A site that mixes exposed aromatic rings with charged side chains asks two things of a binder: it must cover the nonpolar surface closely, and it must not bury a charge without a partner. Such a site, formed by strands and loops of elongation factor 1-beta from Thermoprotei, is approached here with an antibody Fv. All structures and binding outcomes are computed predictions, not measurements.

Target sequence: MSSGSSYGQVVVVMKIYPKGVEVDLKDIVNEFKERIDQKYRILKWEEEYIAFGYKALRLYVLAPEELEGGTEELENIAKSIEAVDNVDIELVSRVMF

Starting design: VH: QVQLQESGPGLVAPSQSLSITCTVSGFSLTKKSLNWVRQPPGKGLEWLGMIRSSGKTSYNSALKSRLSISKDNSKSQVFLKMNSLHTDDTARYYCARFNIMRLDYWGQGTTLTVSS VL: DIVLTQSPASLSASVGETVTITCRASGNINKVLAWYQQKQGKSPQLLVYYASKLADGVPSRFSGSGSGTQYSLKINSLQPDDFGSYYCQHVEGSSATFGGGTKLEIK

The two are predicted to dock like this:
Amino acid sequence: MSSGSSYGQVVVVMKIYPKGVEVDLKDIVNEFKERIDQKYRILKWEEEYIAFGYKALRLYVLAPEELEGGTEELENIAKSIEAVDNVDIELVSRVMF
Amino acid sequence: QVQLQESGPGLVAPSQSLSITCTVSGFSLTKKSLNWVRQPPGKGLEWLGMIRSSGKTSYNSALKSRLSISKDNSKSQVFLKMNSLHTDDTARYYCARFNIMRLDYWGQGTTLTVSS
Amino acid sequence: DIVLTQSPASLSASVGETVTITCRASGNINKVLAWYQQKQGKSPQLLVYYASKLADGVPSRFSGSGSGTQYSLKINSLQPDDFGSYYCQHVEGSSATFGGGTKLEIK
Repeated sequence: MSSGSSYGQVVVVMKIYPKGVEVDLKDIVNEFKERIDQKYRILKWEEEYIAFGYKALRLYVLAPEELEGGTEELENIAKSIEAVDNVDIELVSRVMF
Repeated sequence: QVQLQESGPGLVAPSQSLSITCTVSGFSLTKKSLNWVRQPPGKGLEWLGMIRSSGKTSYNSALKSRLSISKDNSKSQVFLKMNSLHTDDTARYYCARFNIMRLDYWGQGTTLTVSS
Repeated sequence: DIVLTQSPASLSASVGETVTITCRASGNINKVLAWYQQKQGKSPQLLVYYASKLADGVPSRFSGSGSGTQYSLKINSLQPDDFGSYYCQHVEGSSATFGGGTKLEIK
């Protein structure tokens, strides 16, 4: 057992809306991964079908619970990606294992 | 730039078929879905159906037995066909472009009157 | 199938007033909701999508809000050009649905 380690981590579930149906969601994931600080880690991602062939990206990001500014940094990074139209924070949840 | 223009017959007798054309410019039908919406006089908007960039279609379930949507990508045209017309099908018919959860551009609409 | 219920069906207001129009969904639509304005004799025009995002060129006196099943369009400081009909709309899977509309008339 690891004593002295902080368990103050959360999973931030981000919903990222691409600019069009032609956007490869994997490219968004890769660009986001390149831009995030080392304190963040992508746990997984999945596609969410919306309508008429349009899909959103659901991204699960491990982050420190004690972030100043909350999820603002992650939102700004995602919004800076050229292929991204909109970003919404769907859930912030403490990691239990 | 983005423009949509509907054209149709104007007046049609009951039990006949309707064919309306939507001609688009400023974007490609291989990249965007196109929707049909109608509005009876003095009433609200009713979604009829759509055709995806892939050519896959879907329709309002109440009308699906009478509707057919097709397109010609090279001519930038989408076609709405409706069979077995009733006087209740009298309406203004619009085409509209789907973009990211919304219908961002609409044509002027064309009026269909179904009357004997 | 999601049903959208708009209220009120009609309202009268004066230039300069603030009005709110509501749209209730029969189930959770996760902010996938758009608002359209239709002036008399004209085509609908997009105002808002994703519940609260203003379309390009729409004045900031329009605002959308809501989540889950409950959504609103607010128009601050009504102008003469704002009178007409307003529709909410949801898209899901392979279908779309409109609310019944709200007619905004000059008092």

Heavy- and light-chain residues carry the prefixes H: and L:, and unprefixed residues belong to the target. Numbering is sequential along each chain, not by an antibody scheme. Each round is compared with the parent, the best design so far.

At the outset, H:Trp47, H:Met50, H:Arg52 and H:Phe98 surround Phe52, while L:Lys31 and L:Lys53 form salt bridges with Asp88 and Asp85, respectively.

## Round 1: H:Arg52 and L:Ser95

H:Arg52→Ser shortens a CDR-H2 side chain lying against Phe52, and L:Ser95→Ala alters a CDR-L3 residue that only grazes that ring. Predicted affinity is essentially unchanged, and the parent stays. H:Ser52 has no stable target contact and L:Ala95 remains peripheral, so the arginine's packing seems dispensable here.

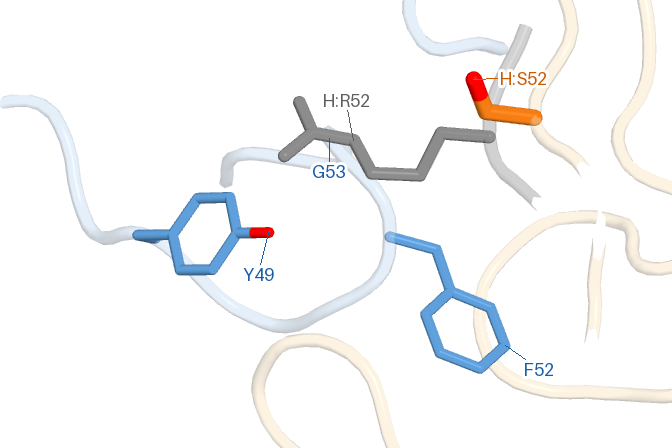
H:Arg52→Ser near Tyr49, Phe52 and Gly53, with the old side chain gray, the new one orange and target residues blue. Here and below, any dashes link polar atoms that lie close in one sampled model; the discussion ignores those that don't recur across predictions.

## Round 2: H:Ile100 and L:Ser94

H:Ile100→Val trims a CDR-H3 residue touching Lys19, Tyr54 and Asp85, while L:Ser94→Asn changes one at the fringe of Phe52. The modelled interface improves, and this variant becomes the parent. The valine keeps Lys19 and Tyr54, the asparagine hydrogen-bonds to Tyr49, and L:Tyr49 gains a hydrogen bond to Asp85. Either the added polar contacts or the withdrawal of hydrocarbon from a carboxylate could be responsible.

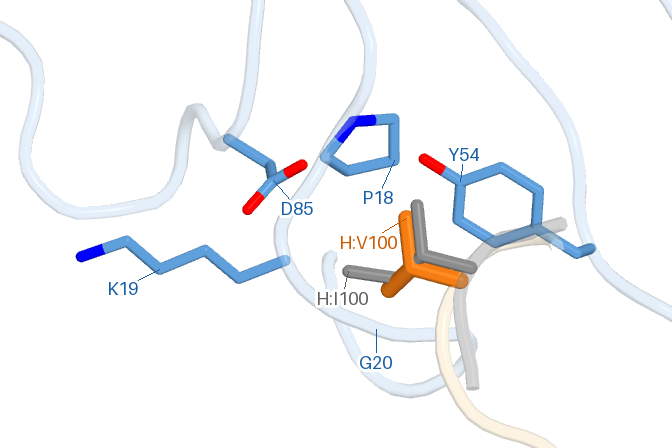
H:Ile100→Val beside Lys19, Tyr54 and Asp85.

## Round 3: H:Met101 and L:Gly93

H:Met101→Ala removes most of a CDR-H3 side chain resting on Tyr17, Ile50 and Tyr54. It accompanies L:Gly93→Ile, where the CDR-L3 backbone hydrogen-bonds to the backbone of Ile50 and Phe52. Predicted affinity falls sharply, and the variant is discarded. No reliable binding pose emerges; lost packing, crowding of the paired backbones, or both may be the cause.

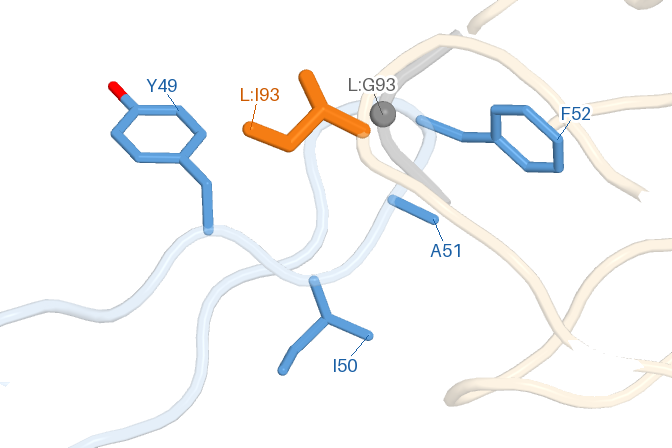
L:Gly93→Ile with Tyr49, Ile50, Ala51 and Phe52.

## Round 4: L:Val91 and L:Glu92

L:Val91→Phe enlarges a CDR-L3 residue packed on Ala51 and Phe52, and L:Glu92→Tyr replaces one that brushes Ile50 and Ala51. The modelled interface deteriorates, so neither is kept. The phenylalanine retains only Phe52 and the tyrosine stays marginal. Asp85 exchanges its bond to L:Tyr49 for contacts with H:Val100 and H:Arg102, suggesting that the added bulk shifts the fit.

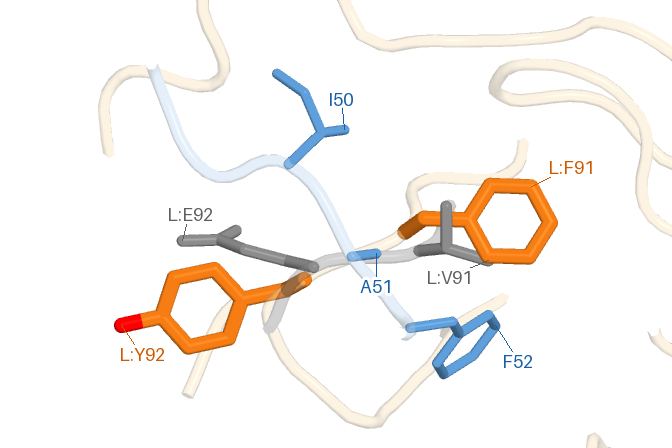
L:Val91→Phe and L:Glu92→Tyr near Ile50, Ala51 and Phe52.

## Round 5: L:Tyr50

L:Tyr50→Asp replaces a CDR-L2 ring that packs on Tyr17 and Asn86 and hydrogen-bonds to Tyr17 and Asp88. Predicted affinity holds level, leaving the parent in place. The aspartate bonds to Asn86 but sits near the like-charged Asp85, and the hydrogen bonds of L:Tyr49 and L:Asn94 disappear. Compensation may come from H:Arg102 pairing with Asp85, and from new contacts of H:Arg52 and H:Ser58 with Phe52.

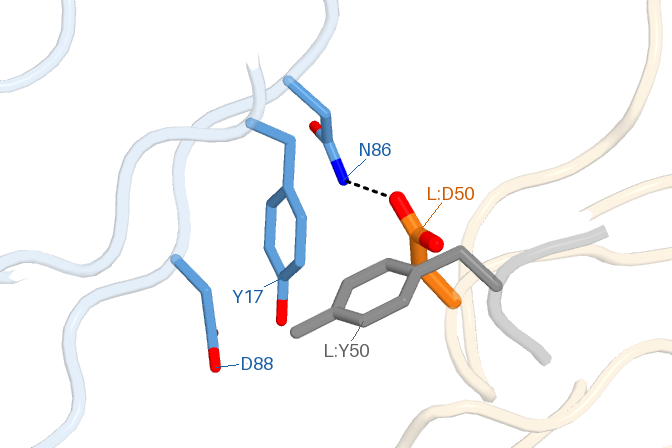
L:Tyr50→Asp among Tyr17, Asn86 and Asp88.

## Round 6: L:Glu92 and L:Gly93

L:Glu92→Gly strips a side chain skimming Ile50 and Ala51, while L:Gly93→Tyr puts a ring on the residue paired with the target backbone. The modelled interface deteriorates severely, and the parent is retained. L:Gly92 remains peripheral; L:Tyr93 packs on Tyr49, which now bonds to H:Arg52 instead of L:Asn94. The backbone hydrogen bonds are gone, a likely cause, although extra flexibility at L:Gly92 may contribute.

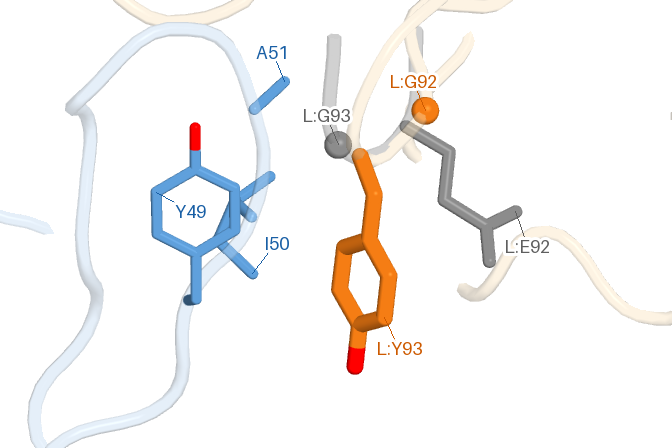
L:Gly93→Tyr and L:Glu92→Gly beside Tyr49, Ile50 and Ala51.

## Round 7: H:Val100 and L:Gly93

H:Val100→Lys adds a charge to the residue touching Lys19 and Tyr54, and L:Gly93→Tyr again alters the backbone partner of Ile50 and Phe52. A steep fall in predicted affinity excludes the pair. The complex cannot be modelled with confidence. Repulsion from Lys19 is conceivable, but this third large loss involving L:Gly93 points toward the glycine, even though it is never changed alone.

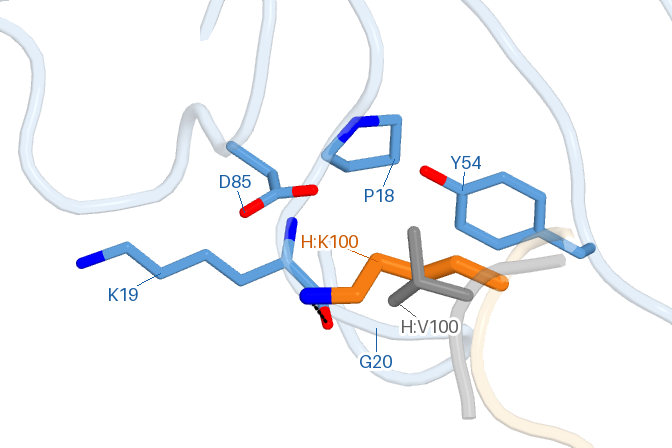
H:Val100→Lys near Lys19, Tyr54 and Asp85.

## Round 8: H:Met101

H:Met101→Val places a short, branched side chain where methionine reaches Tyr17, Ile50 and Tyr54. Predicted affinity rises markedly, making this the new parent. The valine itself touches only Tyr54. Around it, H:Arg102 forms a salt bridge with Asp85, H:Ser58 meets Phe52 and H:Val100 moves from Lys19 to Gly20, while L:Tyr49 and L:Tyr50 lose their bonds to Asp85 and Tyr17, respectively. A compact residue probably lets the loop settle better, provided it still offers some packing, which the alanine of round 3 may have lacked.

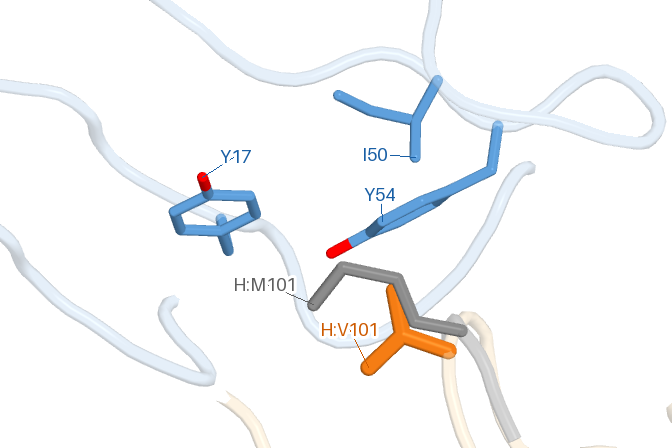
H:Met101→Val with Tyr17, Ile50 and Tyr54.

## Round 9: L:Ala96

L:Ala96→Leu extends a CDR-L3 residue that scarcely reaches Phe52. The modelled interface improves, and the leucine is carried forward. It now packs against the ring, plausibly filling a gap in the hydrophobic enclosure. L:Val32 meanwhile shifts from Ile50 to Tyr17.

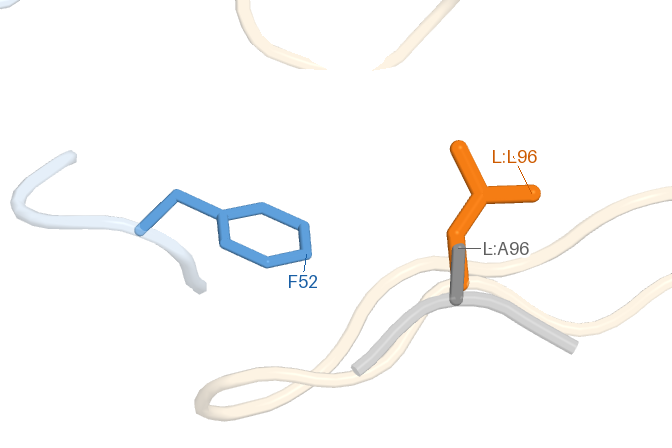
L:Ala96→Leu beside Phe52.

## Round 10: L:Glu92

L:Glu92→Met removes a charge at the edge of Ile50 and Ala51. With predicted affinity steady, the parent stands. Methionine makes equally faint contact, so its hydrophobicity apparently finds little to bury.

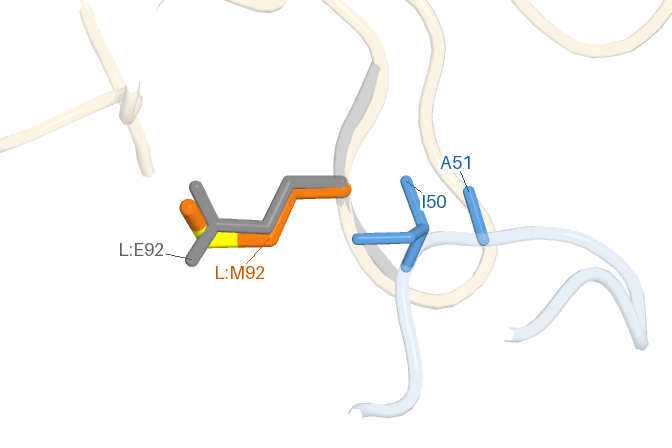
L:Glu92→Met near Ile50 and Ala51.

## Round 11: L:Ser95

L:Ser95→Asp introduces a carboxylate at a position grazing Phe52. The modelled interface is neither better nor worse, and the substitution is not adopted. The aspartate stays peripheral, presumably keeping its charge solvated, although L:Val32 loses contact with Tyr17.

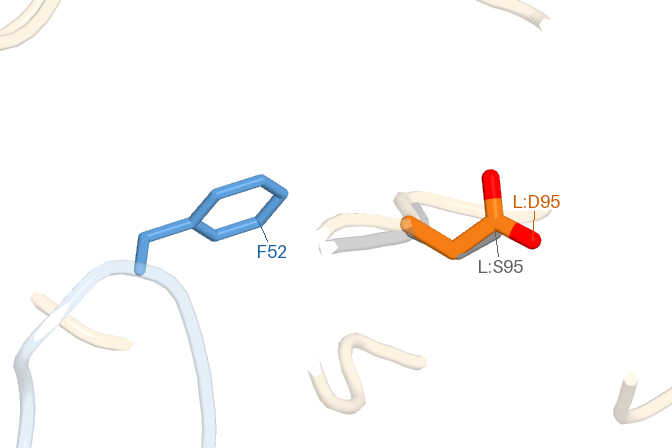
L:Ser95→Asp near Phe52.

## Round 12: L:Tyr50 and L:Ser95

L:Tyr50→Gly deletes a ring that now packs on Tyr17, Asp85 and Asn86 and hydrogen-bonds to Tyr54 and Asp85. Alongside it, L:Ser95→Trp adds bulk at the margin of Phe52. Predicted affinity falls drastically, and both are rejected. No dependable pose is found. Glycine offers none of the side-chain bonding that aspartate supplied in round 5, and tryptophan may clash where smaller residues fit, but the effects cannot be separated.

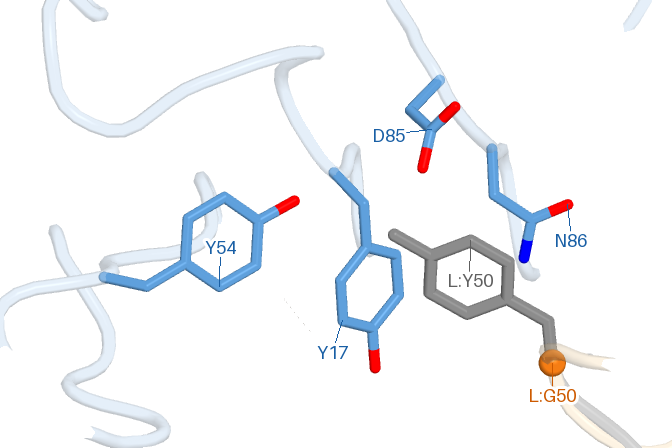
L:Tyr50→Gly, laid onto the parent's pose, with Tyr17, Tyr54, Asp85 and Asn86.

## Round 13: L:Asn30

L:Asn30→Thr alters a CDR-L1 residue in slight contact with Lys15, Tyr17 and Glu48. Predicted affinity shows no appreciable change, so the parent continues. A backbone hydrogen bond to Tyr17 appears, perhaps too exposed to offer much over bonding with water.

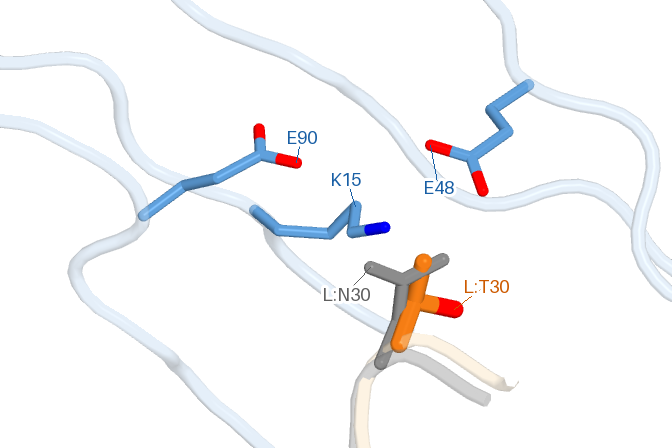
L:Asn30→Thr near Lys15, Glu48 and Glu90.

## Round 14: H:Arg102

H:Arg102→Trp exchanges the CDR-H3 salt-bridge partner of Asp85 for a neutral aromatic. The modelled interface deteriorates, and the arginine stays. Tryptophan finds no lasting contact, H:Val100 slips from Gly20 back to Lys19, and L:Val32 leaves Tyr17. Loss of the ion pair is the simplest explanation.

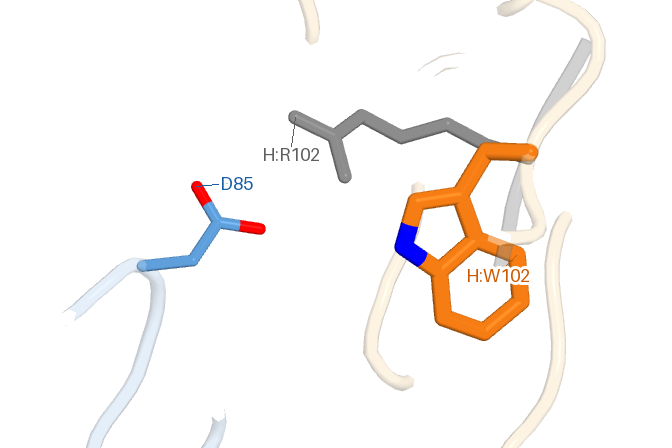
H:Arg102→Trp near Asp85.

## Round 15: H:Arg102

H:Arg102→Asn puts a short polar amide in place of the same partner of Asp85. Here too predicted affinity falls, and the parent is kept. Asparagine makes no persistent contact and nothing else changes, which implicates the arginine's lost charge and reach rather than merely the bulk of tryptophan.

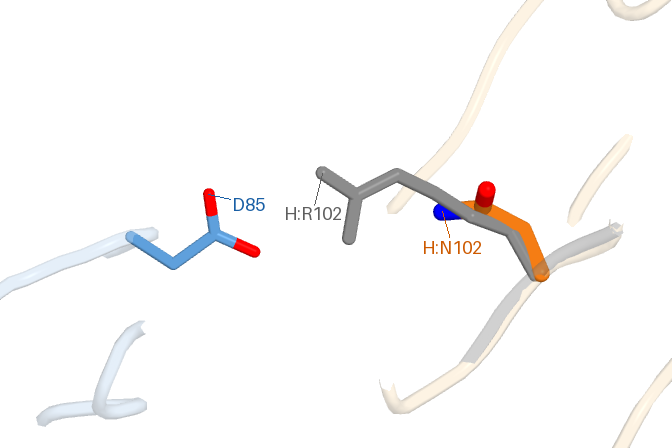
H:Arg102→Asn near Asp85.

## Round 16: H:Met50 and H:Val100

H:Met50→Ile branches a CDR-H2 residue packed on Phe52, and H:Val100→Met lengthens one resting on Gly20 and Tyr54. The modelled interface deteriorates, and the variant is set aside. Isoleucine still meets Phe52, while methionine adds Lys19 and Val21 to the valine's contacts. These contacts do not explain the loss.

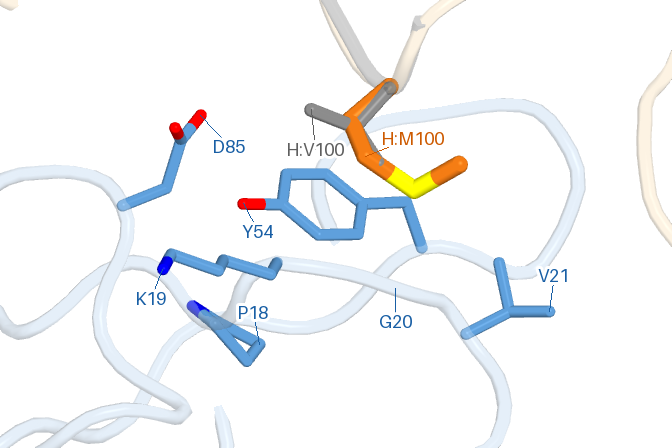
H:Val100→Met with Lys19, Gly20, Val21 and Tyr54.

## The resulting design

The best design is that of round 9, carrying H:Ile100→Val, H:Met101→Val, L:Ser94→Asn and L:Ala96→Leu. Its interface is modelled with confidence, and its predicted affinity is far above that of the starting design.

Final design: VH: QVQLQESGPGLVAPSQSLSITCTVSGFSLTKKSLNWVRQPPGKGLEWLGMIRSSGKTSYNSALKSRLSISKDNSKSQVFLKMNSLHTDDTARYYCARFNVVRLDYWGQGTTLTVSS VL: DIVLTQSPASLSASVGETVTITCRASGNINKVLAWYQQKQGKSPQLLVYYASKLADGVPSRFSGSGSGTQYSLKINSLQPDDFGSYYCQHVEGNSLTFGGGTKLEIK

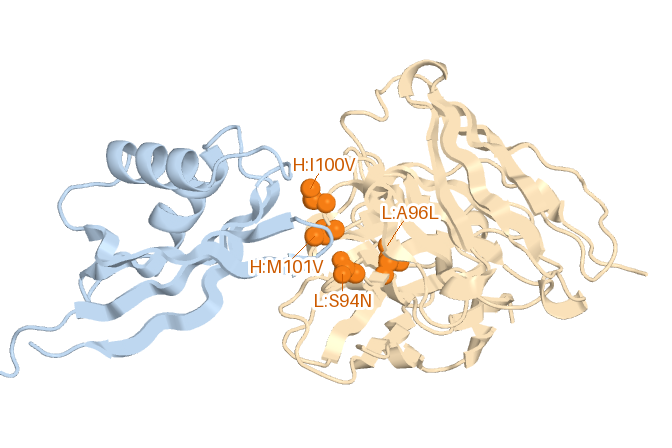
The final complex, with the target pale blue, the binder pale orange and the side chains that differ from the start as orange spheres.

The predictions favor a binder that encloses Phe52, using H:Trp47, H:Met50, H:Phe98 and L:Val91 together with a medium-sized aliphatic residue, L:Leu96. They favor glycine at L:93, whose backbone pairs with Ile50 and Phe52, and compact, branched residues at H:100 and H:101 against Tyr54, with the clearest evidence for H:Val101. The acidic patch is best met by long cationic side chains: H:Arg102 at Asp85 and, though never varied, L:Lys31 at Asp88. L:Tyr50 bridges the aromatic and acidic regions, although aspartate is tolerated there in an earlier parent.

L:Asn30, L:Glu92 and L:Ser95 accept modest changes without predicted benefit. The changes to avoid are a neutral residue at H:102 and bulk at L:93. On the weaker evidence of paired substitutions, the predictions also disfavor aromatics at L:91 or L:95, long side chains at H:100, and cutting L:Tyr50 back to glycine or H:101 to alanine.